Changing a nanobody against a Sphingomonas protein

The target is the regulator of ribonuclease activity B domain-containing protein from Sphingomonas, possibly just one domain of it: MTVSGADRSVLSQLKEHGDHPAVPRPVMHFFYGDRAELYDVAERLERPGWQEVELARGADDFRLVATKITDLLDNSVSEMMADVEQALSGLNVTYDGWETSIEKPN

The starting binder is a nanobody, numbered sequentially along its chain: QVQLVESGGGLVQAGGSLRLSCAASGYIDDLRSMGWFRQAPGKEREGVAAMTLRHDVTLYADSVKGRFTISRDKGKNTVYLQMDSLKPEDTATYYCAASPFWLNDDNIDHWGQGTQVTVSS

Backbone model:
């Protein structure tokens, strides 16, 4: 599985701002939908590397934030996104991307 | 170019409340997070609270959880820190911070000039 063009663009922006992709960091993923389906996403993401999940009520729907601790090397990004795609399969849940920090070595 | 202007600091007795504001202006379309750091005399600067601007996810230092609340106005790039149940150890200069990425100590692109908060016993 290859890194998507959208994910490649984010990775390039991180590198331009000094990120070192081999450094593990928390990566937050954002999901919107009804509560029952978001619980299904959270359950499907009970896999290695995925940590804190937070469910919050919004105006019209719910938001799930799921965090994976990972480096941003291409294989790791591909694995992370495959996890997301599997978690979303068959659900009416909107995935709104991921955000992370700039990490420096040492 | 991004400009951050803090306001709302002051002197307050322990147990009191203050509300800090930080208005962001300039080339702000790329900002993804804003937050508050503080520095007491003789201490290192520490994170207090942060939030993402697209998803409104918040994070707090353990020392302020339950007492401080970060929030923002939708449609304006103004972030607030509501500080309740203030303690003398909250005395510090409070700085607004902003970044095109999630805030951590190593990636702060923009800082305000700071506003003083003094909590007397």
């Amino acid at each position: 599985m290859t890194v998507s063009g959208a994910d490649r663009s984010v990775l390039s922006q991180l590198k331009e701002h000094g990120d070192h992709p081999a450094v593990p960091r928390p990566v937050m993923h954002f999901f919107y939908g009804d509560r029952a389906e978001l619980y299904d996403v959270a359950e499907r993401l009970e896999r290695p590397g995925w940590q804190e999940v937070e469910l919050a009520r919004g105006a019209d729907d719910f938001r799930l934030v799921a965090t994976k601790i990972t480096d941003l090397l291409d294989n790791s990004v591909s694995e992370m996104m495959a996890d997301v795609e599997q978690a979303l399969s068959g659900l009416n849940v909107t995935y709104d991307g991921w955000e992370t920090s700039i990490e420096k070595p040492n | 170019q991004v400009q951050l202007v803090e306001s709302g600091g002051g002197l307050v007795q322990a147990g009191g409340s203050l509300r800090l504001s930080c208005a962001a202006s300039g080339y702000i379309d790329d900002l993804r997070s804003m937050g508050w750091f503080r520095q007491a005399p003789g201490k290192e600067r520490e994170g207090v609270a942060a939030m993402t601007l697209r998803h409104d996810v918040t994070l707090y230092a353990d020392s302020v959880k339950g007492r401080f609340t970060i929030s923002r106005d939708k449609g304006k790039n103004t972030v607030y820190l509501q500080m309740d149940s203030l303690k003398p150890e909250d005395t510090a200069t409070y700085y607004c911070a902003a970044s095109p990425f999630w805030l951590n100590d190593d990636n702060i692109d923009h800082w305000g000039q700071g506003t003083q908060v003094t909590v007397s016993s």

All structures and outcomes here are computed predictions, untested by experiment.

1. How does F101A in the binder's CDR3 look for binding? Poor: predicted binding deteriorates. The phenylalanine rests against target Q13, L14 and H17 on a helix and I102 on a loop. Alanine probably cannot fill that space, and the variant has no reliable placement on the target.

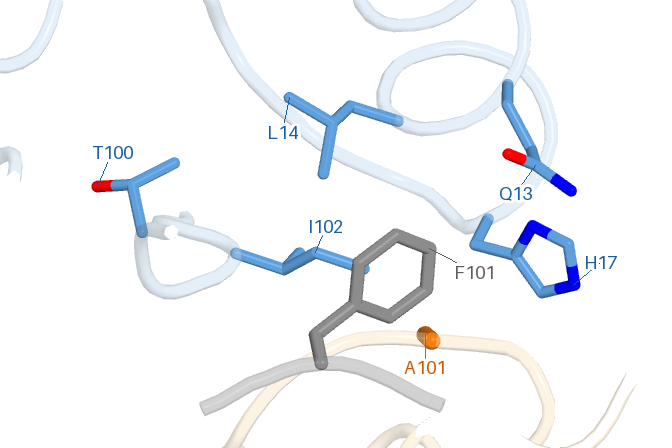
F101A near target Q13, L14, H17 and I102, with the old side chain gray, the new one orange and target residues blue. Throughout, dashed lines are the polar contacts of just the one model drawn; the text counts only contacts that most of the models share.

2. Good or bad for binding: R54L and D56S in CDR2, with P100R in CDR3? Bad, by prediction. Binder R54 forms a salt bridge with target D96, the backbone of binder D56 hydrogen-bonds to target R63, and binder P100 grazes target H17. Leucine cannot make that salt bridge, a plausible cost, but the new arrangement is uncertain and no change is isolated.

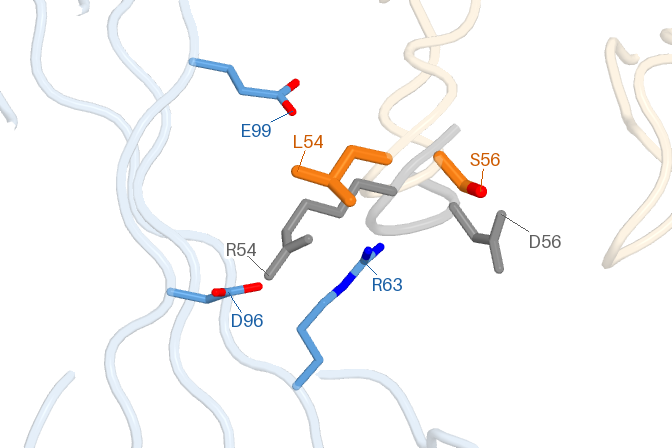
R54L and D56S near target R63, D96 and E99.

3. Does F101Y do anything to binding at all? Yes, it is predicted to weaken it. Tyrosine keeps the ring but adds a hydroxyl, which may be hard to accommodate beside the target's nonpolar L14 and I102. No dependable complex emerges to confirm this.

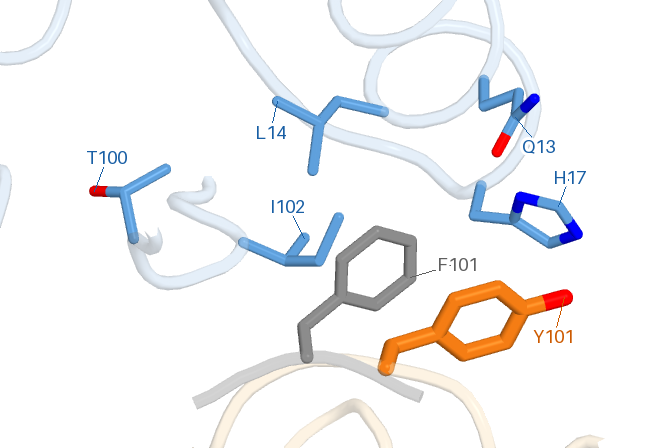
F101Y near target Q13, L14, H17 and I102.

4. How does N107Y in CDR3 look? Promising: predicted binding improves. Asparagine lies against target I102, while tyrosine keeps that contact and also reaches target H17. The broad ring likely covers more of the patch that binder F101 already uses. This variant becomes the incumbent, the design to beat.

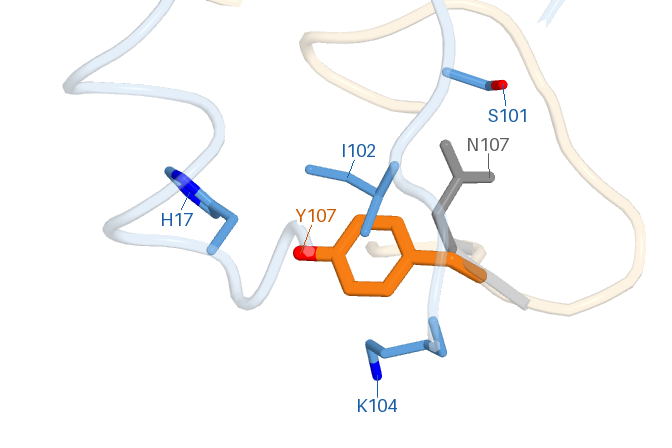
N107Y near target H17 and I102.

5. Good or bad: T52N, H55M and V57Y together in CDR2? Very bad for predicted binding. Binder H55 nestles against target F30 and Y32, hydrogen-bonds to target D96 and E99, and bonds through its backbone to target R63. Binder T52 and V57 make only light contact. Methionine lacks histidine's polar ring, which makes it a suspect, but the variant's position is unresolved and any of the three could contribute.

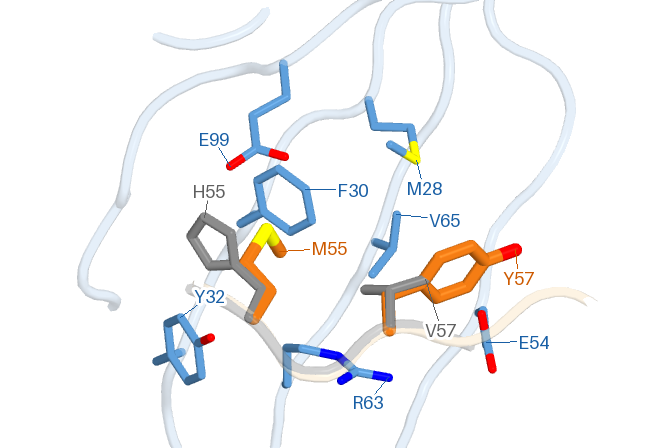
H55M and V57Y, overlaid on the earlier design's pose, near target F30, Y32, R63 and E99.

6. Does N104I in CDR3 affect binding? Yes, it sharply weakens it in the prediction. The asparagine sits against target S101 and hydrogen-bonds to target E103 and the backbone of target I102. Isoleucine's side chain cannot offer those bonds, which probably explains why the variant finds no convincing fit.

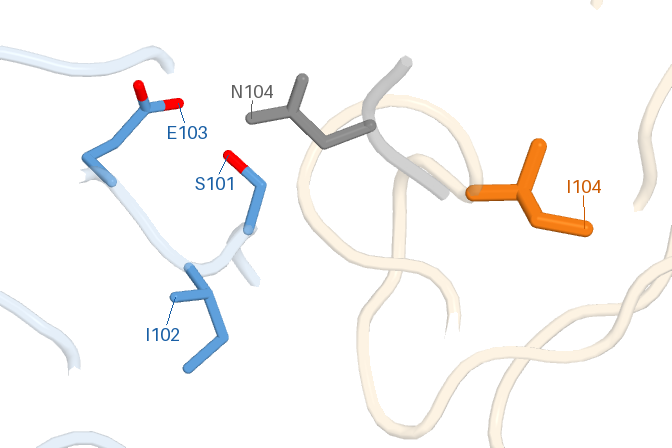
N104I, overlaid on the earlier design's pose, near target S101, I102 and E103.

7. How does V57A look for binding? Unremarkable, with predicted binding about unchanged. Valine brushes target F30, E54, R63 and V65, and alanine still brushes all but E54. Elsewhere, binder Y107 loses its contact with target H17. The valine seems to contribute little here, and the incumbent stays.

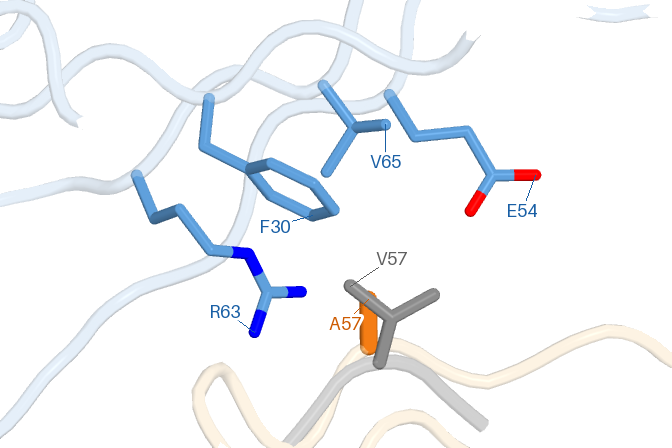
V57A near target F30, E54, R63 and V65.

8. Good or bad: R54N, W102S and Y107L? Very bad, according to the prediction. Binder W102, in CDR3, lies against target M28, T100 and S101 and shares a backbone hydrogen bond with T100. The variant gives up that large side chain, the charge that pairs with target D96, and the ring beside target H17 and I102. With no trustworthy complex, these costs cannot be separated.

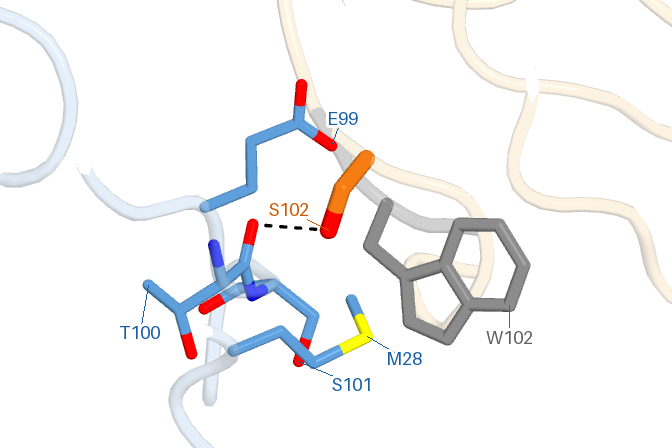
W102S near target M28, E99, T100 and S101.

9. Does H55I do anything to binding? Yes, predicted binding falls steeply. Histidine offers a flat ring to target F30 and Y32 and hydrogen bonds to target D96 and E99. Isoleucine is branched and nonpolar, and the variant cannot be placed with confidence. Together with the methionine variant, this suggests that hydrophobic bulk is not enough at this site.

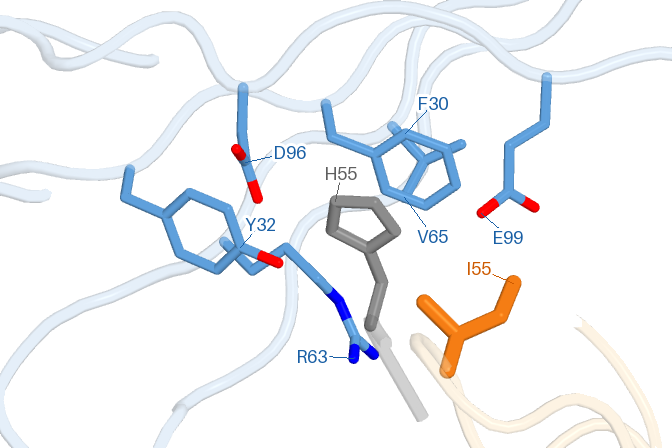
H55I near target F30, Y32, D96 and E99.

10. How do D56E, V57I and Y107F look together? Very poor: predicted binding deteriorates greatly. By now binder D56 only grazes target R63, V57 is in light contact, and Y107 leans on target H17 and I102. The changes merely lengthen two side chains and remove a hydroxyl, yet no reliable arrangement emerges. The old contacts do not explain so large a drop.

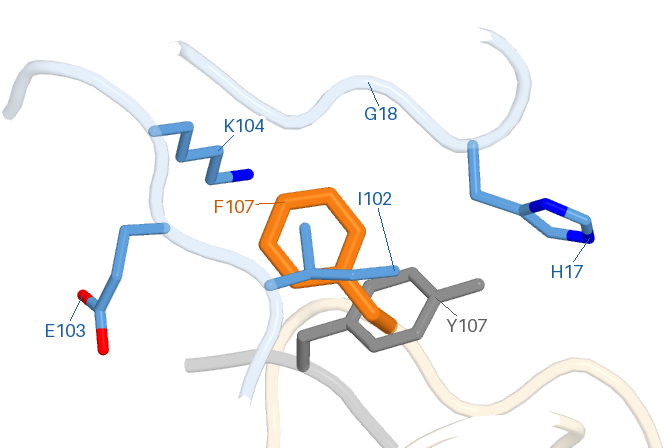
Y107F near target H17, I102 and K104.

11. Good or bad for binding: R32I in CDR1? Good, in the model. The arginine forms a salt bridge with target E99 in the starting design but hardly reaches it in the incumbent, and isoleucine's contact is just as slight. Binder W102 now touches and hydrogen-bonds to target E99, while binder H55 loses its bond to it. Removing the long arginine may let the tryptophan approach. This variant is the new incumbent.

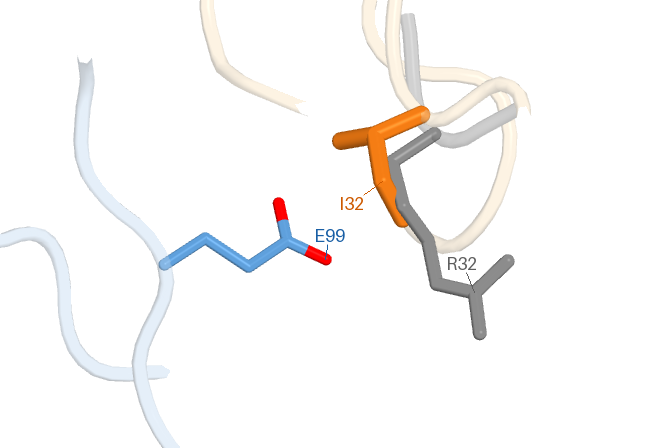
R32I near target E99.

12. Does F101M affect binding at all? Yes, it is predicted to weaken it greatly, leaving the complex uncertain. Methionine is hydrophobic but flexible, with no flat face to set against target Q13, L14, H17 and I102. Since alanine and tyrosine also fare worse, the site seems to favor a rigid, wholly nonpolar ring.

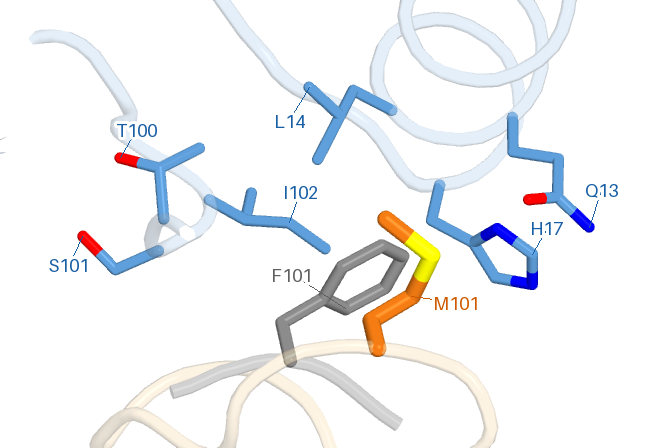
F101M near target Q13, L14, H17 and I102.

13. How do I28T, D56E and D106N look? Promising, with better predicted binding. Binder position 28, in CDR1, has no lasting target contact either way, and position 56 still just skims target R63. In CDR3, D106 has no stable contact, whereas N106 hydrogen-bonds to target E103 and the backbone of target I102. A neutral amide should suit that glutamate better than another negative charge, though D106N is not tested alone. All three changes carry forward.

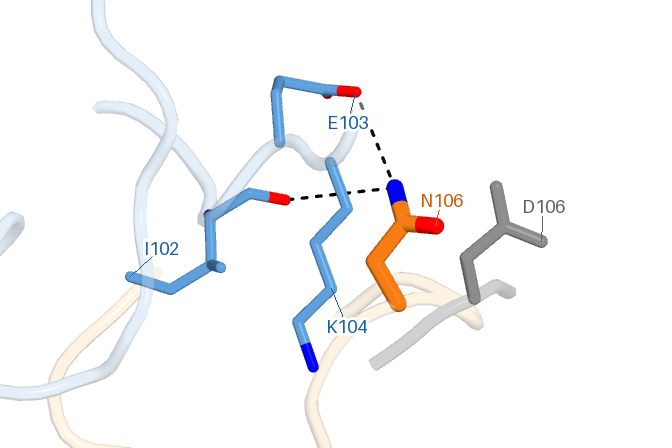
D106N near target I102, E103 and K104.

14. Good or bad: P100L, W102K and I108V, all in CDR3? Neither, as predicted binding stays about level. Leucine settles against target H17, which proline only skims. Lysine keeps tryptophan's contacts with target M28, T100 and S101 and the backbone bond to T100, and adds a backbone bond to S101, but loses target E99. Binder N104 also loses a hydrogen bond to target S101, and binder position 108 has no regular contact. Gains and losses may cancel, and the incumbent stands.

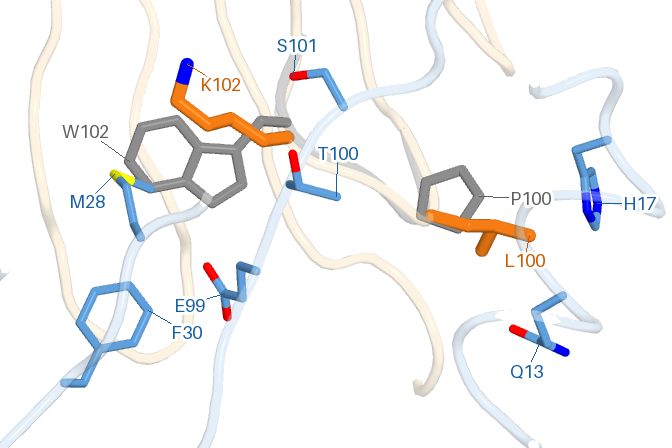
W102K and P100L near target H17, M28, E99, T100 and S101.

15. Does T52M do anything to binding? Yes, it weakens it a great deal in the prediction. Threonine only grazes target E99, while methionine presses against target M28, F30 and E99. Binder W102, however, loses both its contact and its hydrogen bond with target E99. The two large side chains may be competing for the same space.

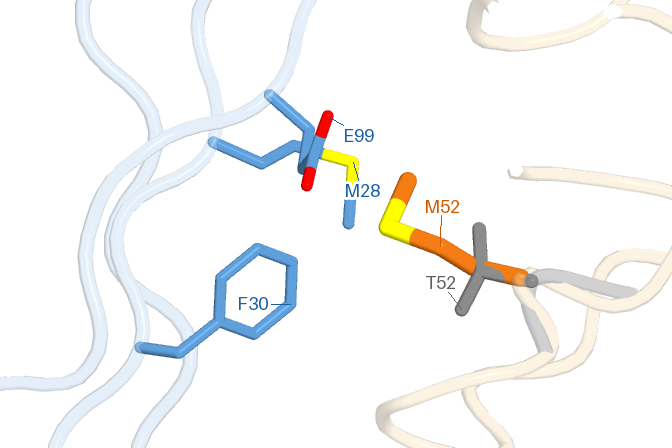
T52M near target M28, F30 and E99.

16. How does P100L look on its own? Poor: predicted binding declines. Proline lightly touches target Q13 and H17, and leucine makes fuller contact with H17, so the contacts do not explain the loss. Proline's rigidity may help shape the loop next to binder F101.

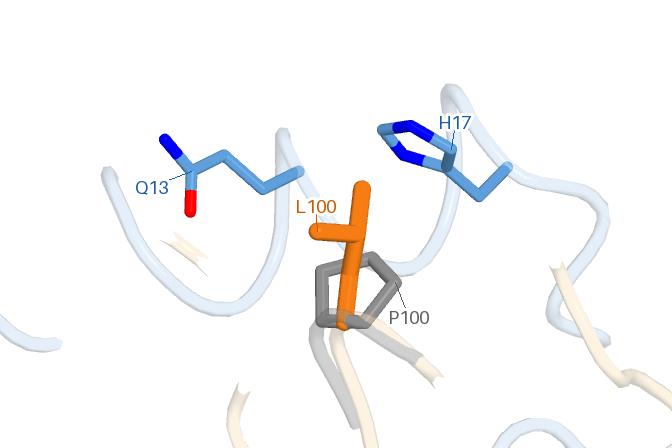
P100L near target Q13 and H17.

17. Good or bad: F101Y, this time in the present incumbent? Very bad for predicted binding, again with no credible placement. Phenylalanine still meets target Q13, L14, H17 and I102, and the changes adopted elsewhere seem to do nothing to accommodate a hydroxyl there.

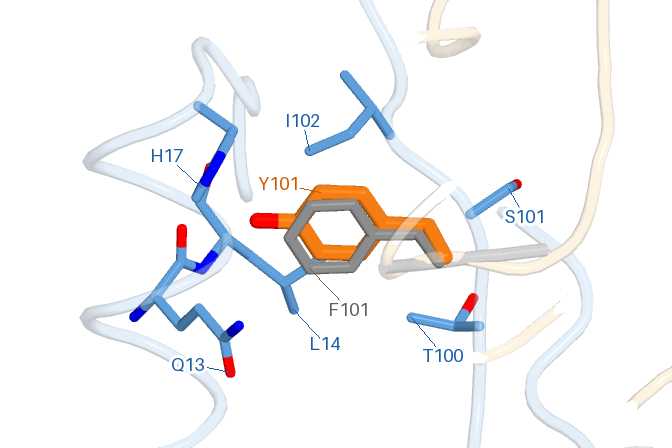
F101Y, overlaid on the earlier design's pose, near target Q13, L14, H17 and I102.

18. Does W102K alone affect binding? Yes, the model has it weakening. Lysine preserves the contacts with target M28, T100 and S101 and the backbone bond to T100, and gains a backbone bond to S101. Despite its positive charge, it loses tryptophan's hold on target E99, and binder N104 loses its bond to target S101. The slimmer side chain probably leaves space unfilled.

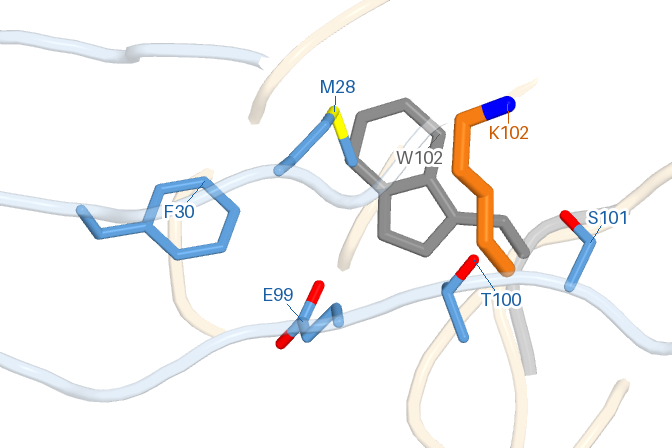
W102K near target M28, E99, T100 and S101.

19. How do T52M, W102K and I108V look together? Promising: predicted binding improves. Methionine turns threonine's faint touch into close contact with target M28 and E99. Lysine gives up E99 but retains target M28, T100 and S101, including the backbone bond to T100. Binder V57 now sits firmly against target R63, while V108 has no consistent contact. T52M and W102K each hurt alone, so lysine plausibly makes room that methionine fills, although a role for I108V cannot be excluded. This variant takes over as incumbent.

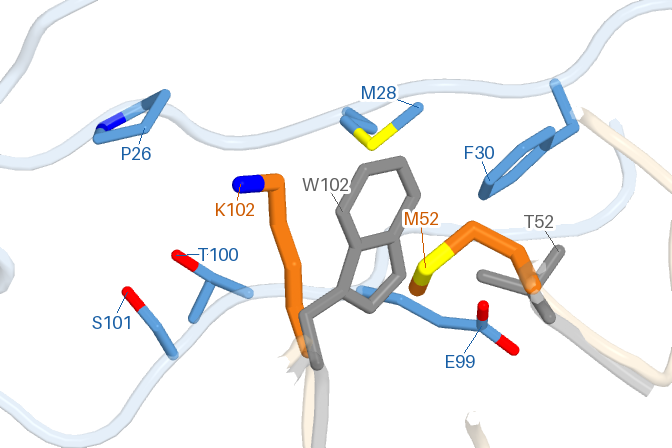
W102K and T52M near target M28, F30, E99, T100 and S101.

That last variant is the best overall. It carries I28T, R32I, T52M, D56E, W102K, D106N, N107Y and I108V, has a confidently modelled interface, and is predicted to bind far better than the starting design.

Its sequence is: QVQLVESGGGLVQAGGSLRLSCAASGYTDDLISMGWFRQAPGKEREGVAAMMLRHEVTLYADSVKGRFTISRDKGKNTVYLQMDSLKPEDTATYYCAASPFKLNDNYVDHWGQGTQVTVSS

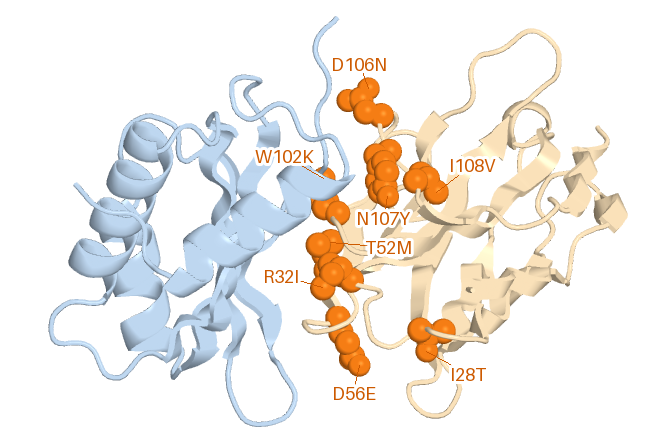
The whole final complex, with the target pale blue, the binder pale orange and the side chains that differ from the start as orange spheres.

What does this target want from a binder? At the patch formed by target Q13, L14, H17 and I102, the predictions favor phenylalanine at binder position 101, with tyrosine at 107 alongside and proline kept at 100. Along the target loop from T100 to E103, they favor a backbone hydrogen bond from binder position 102 and neutral amides at 104 and, less certainly, 106.

On the target's strands, they favor histidine at binder position 55, against target F30 and Y32. Arginine at binder 54 keeps its salt bridge to target D96, though it is never changed alone. Near target M28 and E99, isoleucine does better than arginine at binder 32, and binder positions 52 and 102 are best chosen together: methionine with lysine, accompanied by V108, does best, ahead of threonine with tryptophan.

The predictions argue against alanine, methionine or tyrosine at binder 101, against replacing the hydrogen-bonding side chains at 55 and 104 with nonpolar ones, and against pairing methionine at 52 with tryptophan at 102. Extra contact alone is no guarantee of better predicted binding, as the single changes P100L and T52M show.